The target is an HPt domain-containing protein from Sphingobacterium, with the sequence: MIYQIIKPEIIQSAMMNNVEMIKQFLELYLLHTPLDFEKLTQAVSKKNKVDIAHYAHHIKPTMEYIGASEMRINFQELETLAKSDVLVEELEDTFTTIGKQFDLLMTELQSYLESLP

The starting binder is a nanobody, numbered sequentially along its chain rather than by an antibody scheme: QVQLVESGGGLVQAGGSLRLSCAASGRTSSIYLMGWFRQAPGKEREIVGAIYRVSGITYYADSVRGRVTISRDYAQNTVYLQMNSLKPEDTAVYYCAAGKRADYGREYEEGAYDYWGQGTQVTVSS

In silico complex, binder last:
Amino acid sequence: MIYQIIKPEIIQSAMMNNVEMIKQFLELYLLHTPLDFEKLTQAVSKKNKVDIAHYAHHIKPTMEYIGASEMRINFQELETLAKSDVLVEELEDTFTTIGKQFDLLMTELQSYLESLP
Amino acid sequence: QVQLVESGGGLVQAGGSLRLSCAASGRTSSIYLMGWFRQAPGKEREIVGAIYRVSGITYYADSVRGRVTISRDYAQNTVYLQMNSLKPEDTAVYYCAAGKRADYGREYEEGAYDYWGQGTQVTVSS
């Protein structure tokens, strides 16, 4: 399987190549992480920069666990812009990029989980 | 398997509004794109709009831009199509569709969608 976002070798290493631990991690990630992203989406919709920075900061480290280094950088950029003087409209391109990456991420994690014995 | 059930169709006068719903059931955890298509009598089926289930990013066909809004309830696996300022030319069977991949830039293509509902009739009278 060729993935654009996740790096299975990072997930495997973190879980000591234990398939059951990997499955459990993926199931929890797939269950909870979209809910966190929904909070960020609502913050953007409400133009609430404090909450945008908060939820971007909250989600950002979870990208490391799955090897999504580019997404981590984009979440950091979103957090930085949200803390600056720019209008929320100036965050929209970064947020759209993250949203597209996040949709693909969920697709990849689901596919990876289904590939495991 | 994923099953899609549309509701909310019916007869409405021109200038009126309708809200269609599409409930997804079954193995919905693998669904990441949901779209609305319509087919008027004698015409090819065409995209109305789509929504990415997780991000909420939307796409709208030019013919309906500004008159429709697509939203979703992530937890309930439901997508909505709000149609306003309806015209007789909006009369069609409306289909809900779901895709297993986030296929950005291809929302208008039927091939981006793996599952289809039975359709619901919308009739706009003059």
């Amino acid at each position: 399987m060729i993935y654009q976002i996740i790096k299975p070798e990072i997930i495997q290493s973190a879980m000591m190549n234990n398939v059951e631990m990997i499955k459990q991690f993926l199931e929890l990630y797939l269950l909870h992480t979209p809910l966190d992203f929904e909070k960020l989406t609502q913050a953007v919709s409400k133009k609430n920069k404090v909450d945008i920075a908060h939820y971007a900061h909250h989600i950002k480290p979870t990208m490391e666990y799955i090897g999504a280094s580019e997404m981590r950088i984009n979440f950091q950029e979103l957090e930085t812009l949200a803390k600056s003087d720019v209008l929320v409209e100036e965050l929209e391109d970064t947020f759209t990029t993250i949203g597209k990456q996040f949709d693909l991420l969920m697709t990849e994690l689901q596919s990876y989980l289904e590939s495991l014995p | 398997q994923v099953q899609l059930v549309e509701s909310g169709g019916g007869l409405v006068q021109a200038g009126g509004s309708l809200r269609l719903s599409c409930a997804a059931s079954g193995r919905t955890s693998s669904i990441y794109l949901m779209g609305w298509f319509r087919q008027a009598p004698g015409k090819e089926r065409e995209i109305v709009g789509a929504i990415y289930r997780v991000s909420g990013i939307t796409y709208y066909a030019d013919s309906v831009r500004g008159r429709v809004t697509i939203s979703r309830d992530y937890a309930q696996n439901t997508v909505y199509l709000q149609m306003n300022s309806l015209k007789p030319e909006d009369t069609a069977v409306y289909y809900c569709a779901a895709g297993k991949r986030a296929d950005y830039g291809r929302e208008y293509e039927e091939g981006a969608y793996d599952y289809w509902g039975q359709g619901t009739q919308v009739t706009v009278s003059s």

All structures and binding effects described here are computed predictions, not experimental findings.

## Step 1: S30N+Y52L

The grip of the S30N+Y52L variant on the target is predicted to be far looser than that of the starting design, the first parent sequence. In the parent, Ser30 of CDR1 only grazes target Gln110, while Tyr52 of CDR2 rests against target Asp103. The variant has no reliable pose. Losing the aromatic ring is a plausible cause, but the effects of the two mutations cannot be separated.

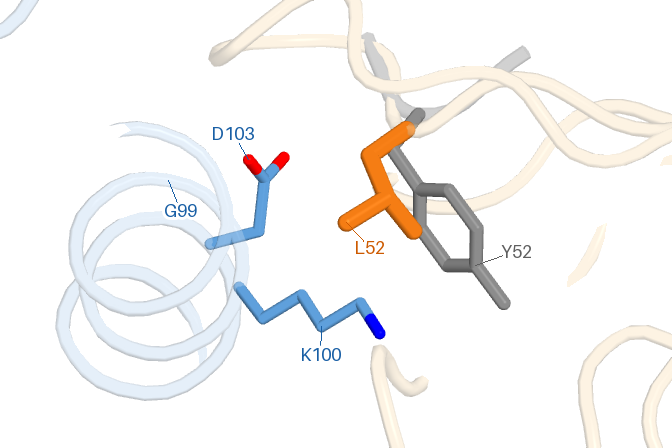
Y52L near target Gly99, Lys100 and Asp103, with the old side chain in gray, the new one in orange and target residues in blue. Each close-up shows one of several predicted models, with close polar atoms joined by dashes; the text goes by what most predictions agree on, which may be fewer bonds.

## Step 2: S30L+S55L

The S30L+S55L variant shows a large loss of predicted affinity. Ser55, in CDR2, lies against target Gly99 and hydrogen-bonds to target Asp103 through both side-chain and backbone interactions. Leucine is bulkier and has no hydroxyl, and the variant cannot be placed with confidence. The simultaneous change at Ser30, on the fringe near target Gln110, may also contribute.

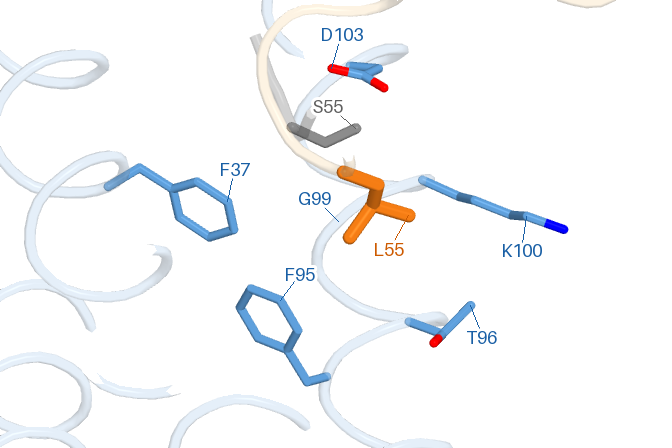
S55L among target residues including Phe37, Gly99 and Asp103.

## Step 3: V54W

V54W is predicted to be roughly affinity-neutral. Val54, in CDR2, meets the hydrophobic target residues Phe102 and Met106. Tryptophan keeps these, reaches target Pro34, Asp103 and Gln110, and adds a backbone hydrogen bond to Asp103.

The pose shifts, however. Binder Ser55 gains contact with target Phe37 and Thr41, and binder Ile57 with target Phe95, but binder Tyr32 leaves target Met106 and binder Ala102 leaves target Asp103. Gains and losses appear to cancel, and Val54 is kept.

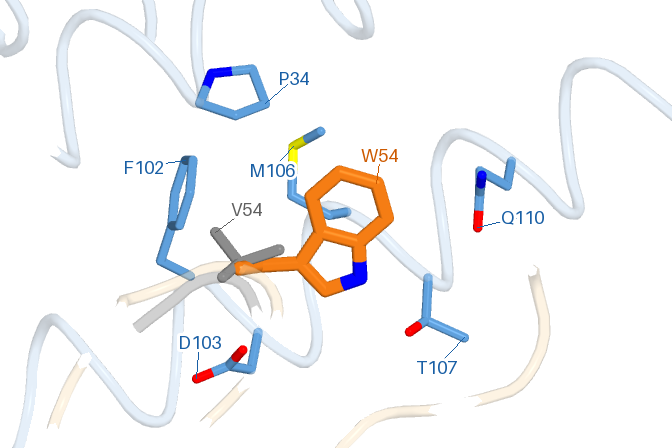
V54W with target residues including Pro34, Phe102, Asp103 and Met106.

## Step 4: S55T

Following S55T, the modelled complex is far less stable. Threonine retains a hydroxyl that could in principle bond to target Asp103, yet no dependable pose emerges. Its extra methyl group probably does not fit where serine approaches target Gly99 so closely, which would also help explain the result with leucine.

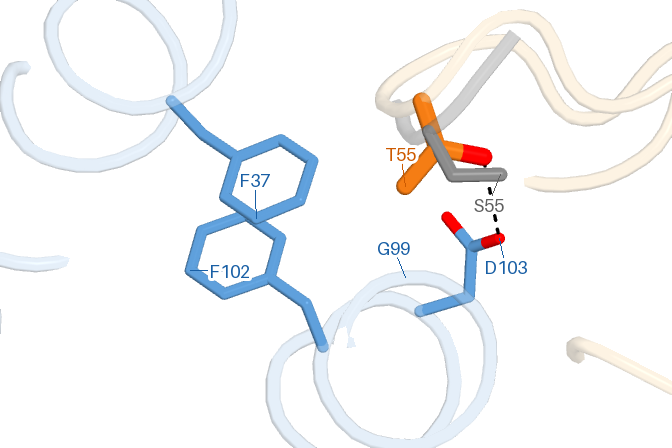
S55T beside target Phe37, Gly99, Phe102 and Asp103.

## Step 5: I57L

For I57L, the predicted effect is detrimental. Ile57, in CDR2, touches target Gly99. Leucine additionally reaches target Phe95 and Lys100, and binder Ser55 gains a backbone hydrogen bond to target Thr41. These broader contacts do not explain the loss, and isoleucine stays.

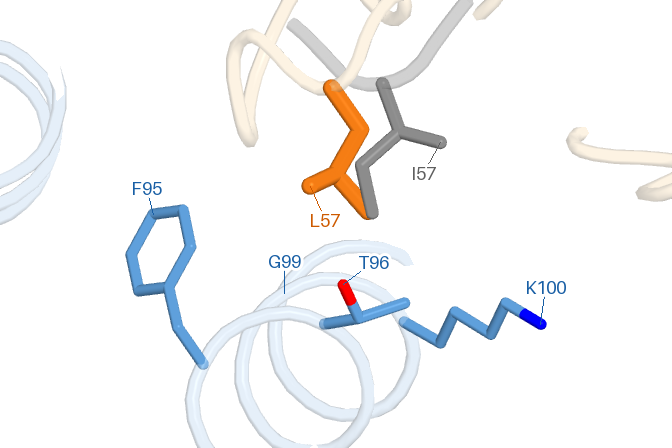
I57L near target Phe95, Thr96, Gly99 and Lys100.

## Step 6: Y32F

The Y32F variant is predicted to hold the target more tightly. Tyr32, in CDR1, lies across target Met106, Thr107 and Gln110 and hydrogen-bonds to the Met106 backbone. Phenylalanine gives up that bond but covers the same residues. The hydroxyl may have cost more to remove from water than its bond repaid, so that a nonpolar group suits this surface better. The variant becomes the parent sequence.

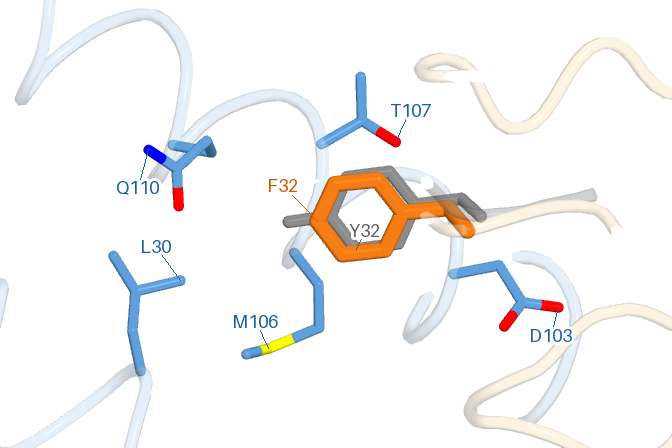
Y32F facing target Met106, Thr107 and Gln110.

## Step 7: F32Y+Y104D

With F32Y+Y104D, computed affinity falls steeply. In the parent, Phe32 covers target Met106, Thr107 and Gln110, while Tyr104 of CDR3 leans on target Lys100 and Asp103 and hydrogen-bonds to the latter. No convincing pose remains. Because F32Y merely restores the starting residue, which supported a pose, Y104D is the likely cause: it removes the ring and puts a negative charge near target Asp103.

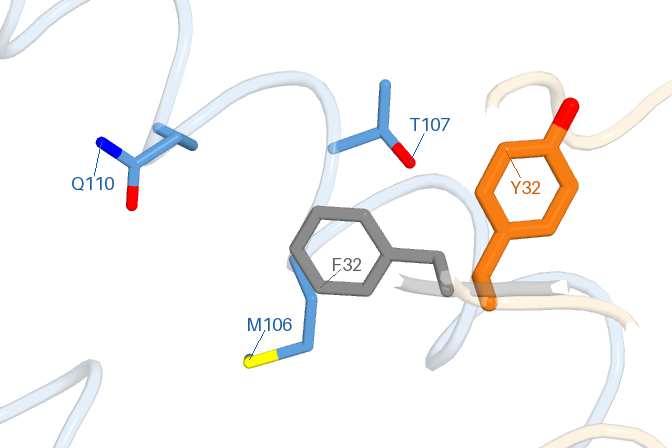
F32Y beside target Met106, Thr107 and Gln110.

## Step 8: Y104E

Y104E is modelled as affinity-reducing. Glutamate stays against target Lys100 and forms a salt bridge with it, but loses the packing and hydrogen bond that tyrosine makes with target Asp103. An exposed ion pair seems a poor exchange for a neutral ring that serves both of these oppositely charged residues. Tyr104 is retained.

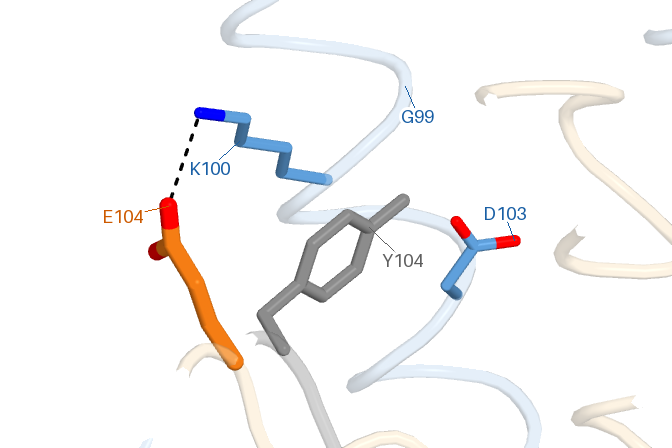
Y104E near target Gly99, Lys100 and Asp103.

## Step 9: S29W+K100R

After S29W+K100R, the complex is predicted to be more stable. In CDR1, Trp29 only brushes target Gln110, as serine did. In CDR3, the binder's Lys100 had marginal contact with target Thr107, whereas Arg100 forms a salt bridge with target Glu114. Arginine's long reach and broad guanidinium group suit such a pairing, although neither mutation is tested alone and the gain cannot be assigned to one. Both enter the parent sequence.

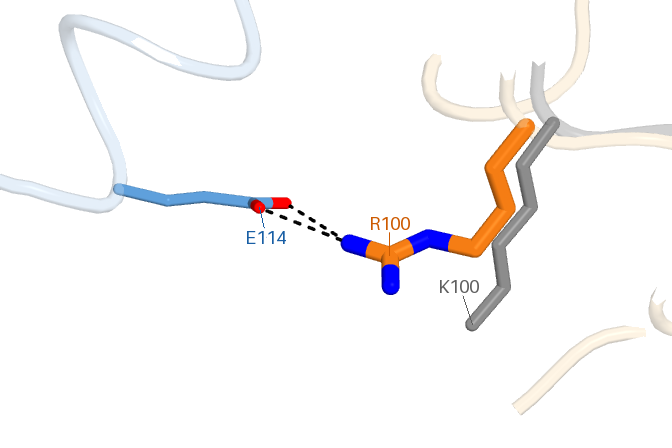
K100R in the binder with target Glu114.

## Step 10: R53G

The prediction for R53G is strongly detrimental. Neither arginine nor glycine at this CDR2 position makes lasting contact with the target, but the neighbors change. Binder Val54 gains target Phe37 and a backbone hydrogen bond to target Asp103, while binder Tyr52 loses its contact with Asp103. Arg53 may therefore help maintain a loop shape that flexible glycine cannot, and it is kept.

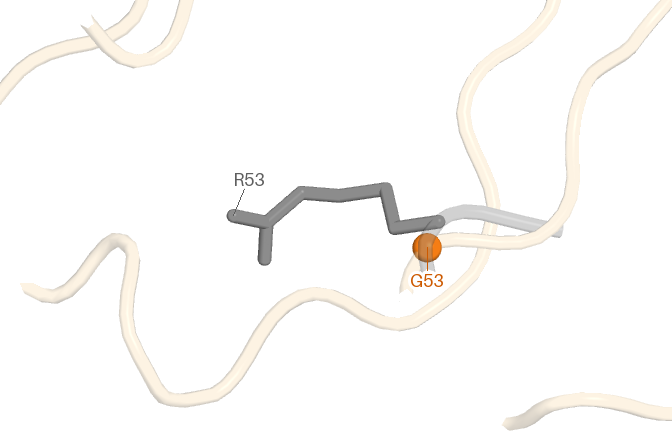
R53G, with no target residue close enough to be drawn.

## Step 11: R101K

The computed grip of the R101K variant neither tightens nor loosens appreciably. Arg101, in CDR3, rests on target Thr107. Lysine scarcely reaches it, and binder Ile57 loses the contact it has in this parent with target Lys100. Another long, positively charged side chain seems adequate here, but offers no advantage, so arginine remains.

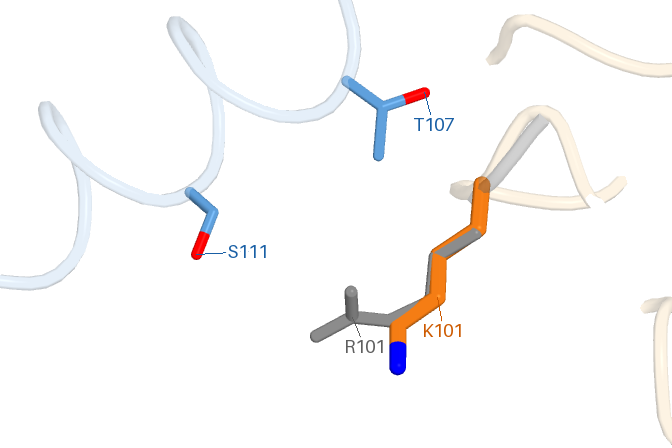
R101K beside target Thr107 and Ser111.

## Step 12: S55T+I57E

S55T+I57E brings a large drop in predicted affinity. The parent's Ser55 is lodged against target Gly99 and Asp103, and its Ile57 against target Lys100. Glutamate could in principle pair with that lysine, but the variant has no trustworthy pose. S55T alone had the same consequence in step 4, so little can be learned about I57E.

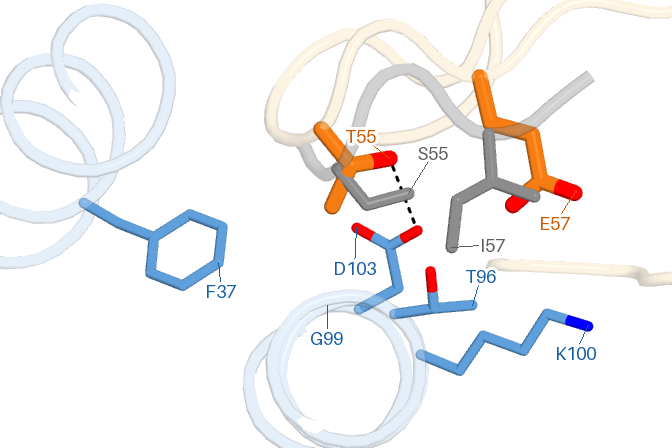
S55T+I57E among target residues including Gly99, Lys100 and Asp103.

## Step 13: F32L

F32L is predicted to be affinity-enhancing. Leucine keeps phenylalanine's contacts with target Met106 and Thr107 but no longer touches target Gln110. Instead, binder Ser30 forms a backbone hydrogen bond with Gln110, binder Trp29 settles onto target Leu30, and binder Val54 reaches target Phe37. A smaller hydrophobic side chain may let the surrounding loops sit closer, consistent with the progression from tyrosine through phenylalanine to leucine. This variant becomes the parent sequence.

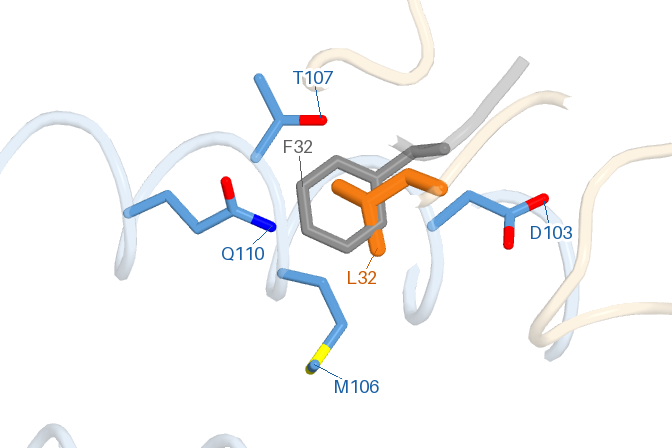
F32L near target Asp103, Met106, Thr107 and Gln110.

## Step 14: Y52R

Following Y52R, the complex is expected to be much less stable. Arginine lies against target Asp103, as tyrosine does, but forms no salt bridge despite the complementary charge. Binder Arg100 gains a backbone hydrogen bond to target Gln110. The contacts do not account for so large a loss, though tyrosine's flat, rigid ring may provide support that a flexible chain cannot. Tyr52 is kept.

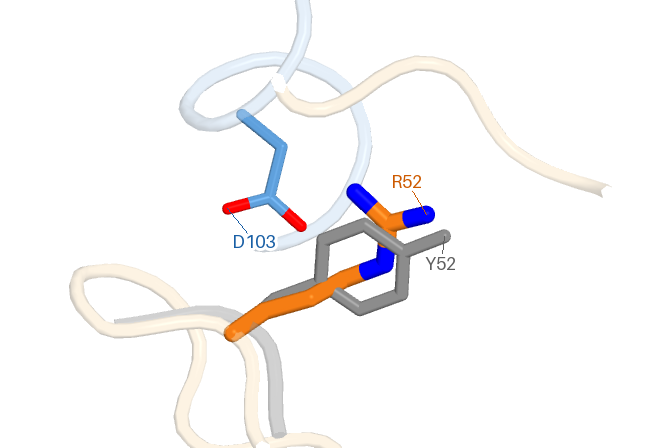
Y52R beside target Asp103.

## Step 15: R101N

For R101N, the modelled effect is unfavorable. In the current parent, Arg101 both rests on target Thr107 and hydrogen-bonds to target Ser111. Asparagine preserves the Thr107 contact but loses the bond, presumably because it is too short. It also lacks the positive charge that lysine retained in step 11. The parent is unchanged.

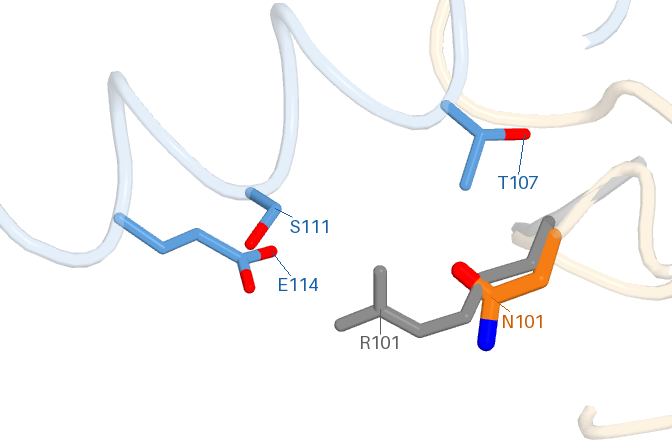
R101N near target Thr107, Ser111 and Glu114.

## Step 16: R101L

The R101L variant's predicted grip on the target loosens. Leucine touches target Thr107 but cannot hydrogen-bond to target Ser111, and a new backbone hydrogen bond between binder Arg100 and target Gln110 does not make up the difference. Together with the asparagine and lysine variants, this suggests that length and positive charge matter more than contact with Thr107 alone. Arg101 stays.

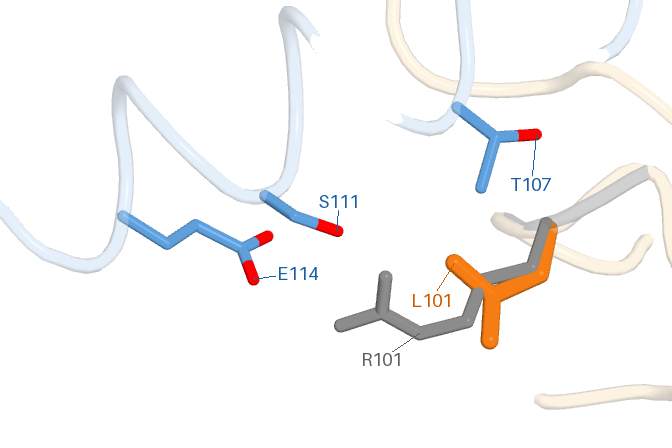
R101L near target Thr107, Ser111 and Glu114.

## Step 17: Y52E

The Y52E variant suffers a large loss of computed affinity. Glutamate replaces the ring lying against target Asp103 with a like charge, and its pose is left uncertain. Repulsion may contribute, but arginine also fares badly here, so the shared explanation is more probably the loss of tyrosine's shape.

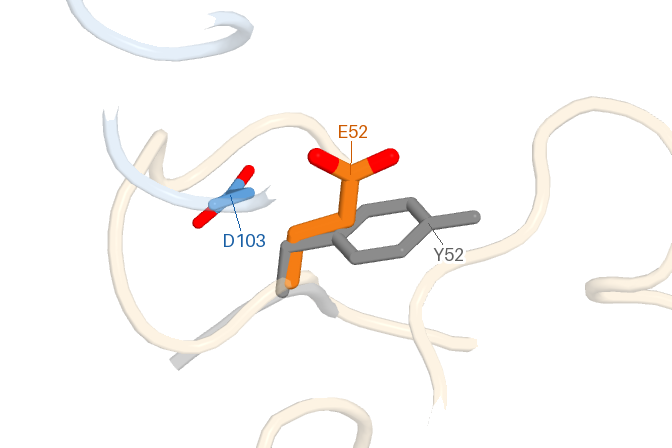
Y52E laid onto the parent's pose beside target Asp103.

## Step 18: S55T+R101I

S55T+R101I is predicted to be strongly affinity-reducing. The mutations alter Ser55, which adjoins target Gly99 and Asp103, and Arg101, which meets target Thr107 and Ser111. As with every variant containing Thr55, no pose can be assigned with confidence. That mutation could explain the result by itself, leaving the effect of isoleucine unresolved. Neither is carried forward.

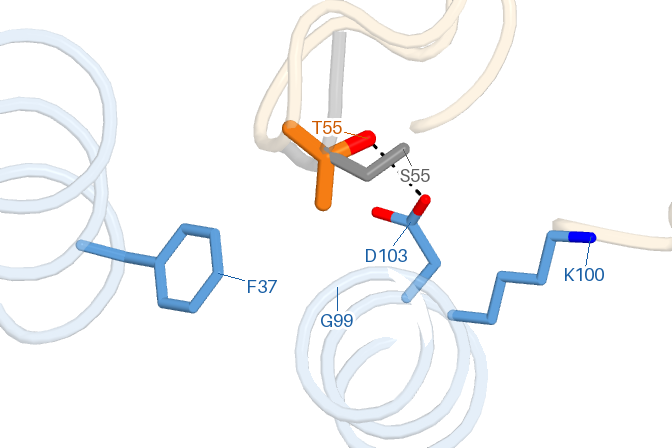
S55T near target Phe37, Gly99, Lys100 and Asp103.

## What the target favors

The best design is the parent sequence established in step 13: QVQLVESGGGLVQAGGSLRLSCAASGRTWSILLMGWFRQAPGKEREIVGAIYRVSGITYYADSVRGRVTISRDYAQNTVYLQMNSLKPEDTAVYYCAAGRRADYGREYEEGAYDYWGQGTQVTVSS

It carries S29W+Y32L+K100R relative to the start, has a confidently modelled interface, and is predicted to bind far better.

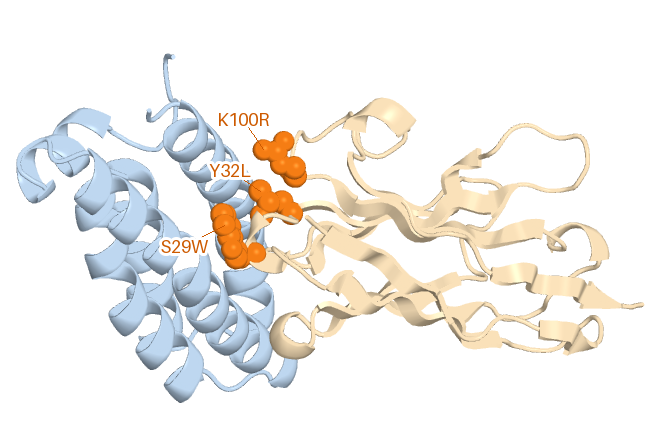
The final complex, with the target in pale blue, the binder in pale orange and side chains that differ from the start as orange spheres.

The predictions favor a binder organized around Asp103 on the target's helical surface. Binder Tyr52, Ser55, Ala102 and Tyr104 all converge on this residue. Position 55 appears to need serine's small size and hydroxyl, while positions 52 and 104 do best with tyrosine among the residues tried. Behind them, binder Arg53 seems to matter without touching the target.

Hydrophobic side chains are favored nearby: binder Leu32 on target Met106 and Thr107, Val54 on target Phe37 and Phe102, and Ile57 along target Lys100. Greater bulk brings no predicted benefit at position 32 or 54. Binder Trp29 covers target Leu30 and Leu31, and Ser30 makes a backbone hydrogen bond with target Gln110.

At the polar edge, the models favor long, basic side chains, with binder Arg100 pairing with target Glu114 and Arg101 reaching target Ser111. The framework also takes part, through binder Arg72 bridging to target Glu38 and Tyr74 lying on target Pro34, Leu35 and Glu38, although neither position is varied.

The predictions argue against enlarging binder Ser55, placing glycine at 53 or leucine at 57, exchanging Tyr52 for a charged residue or Tyr104 for an acidic one, and using a shorter, uncharged side chain at 101.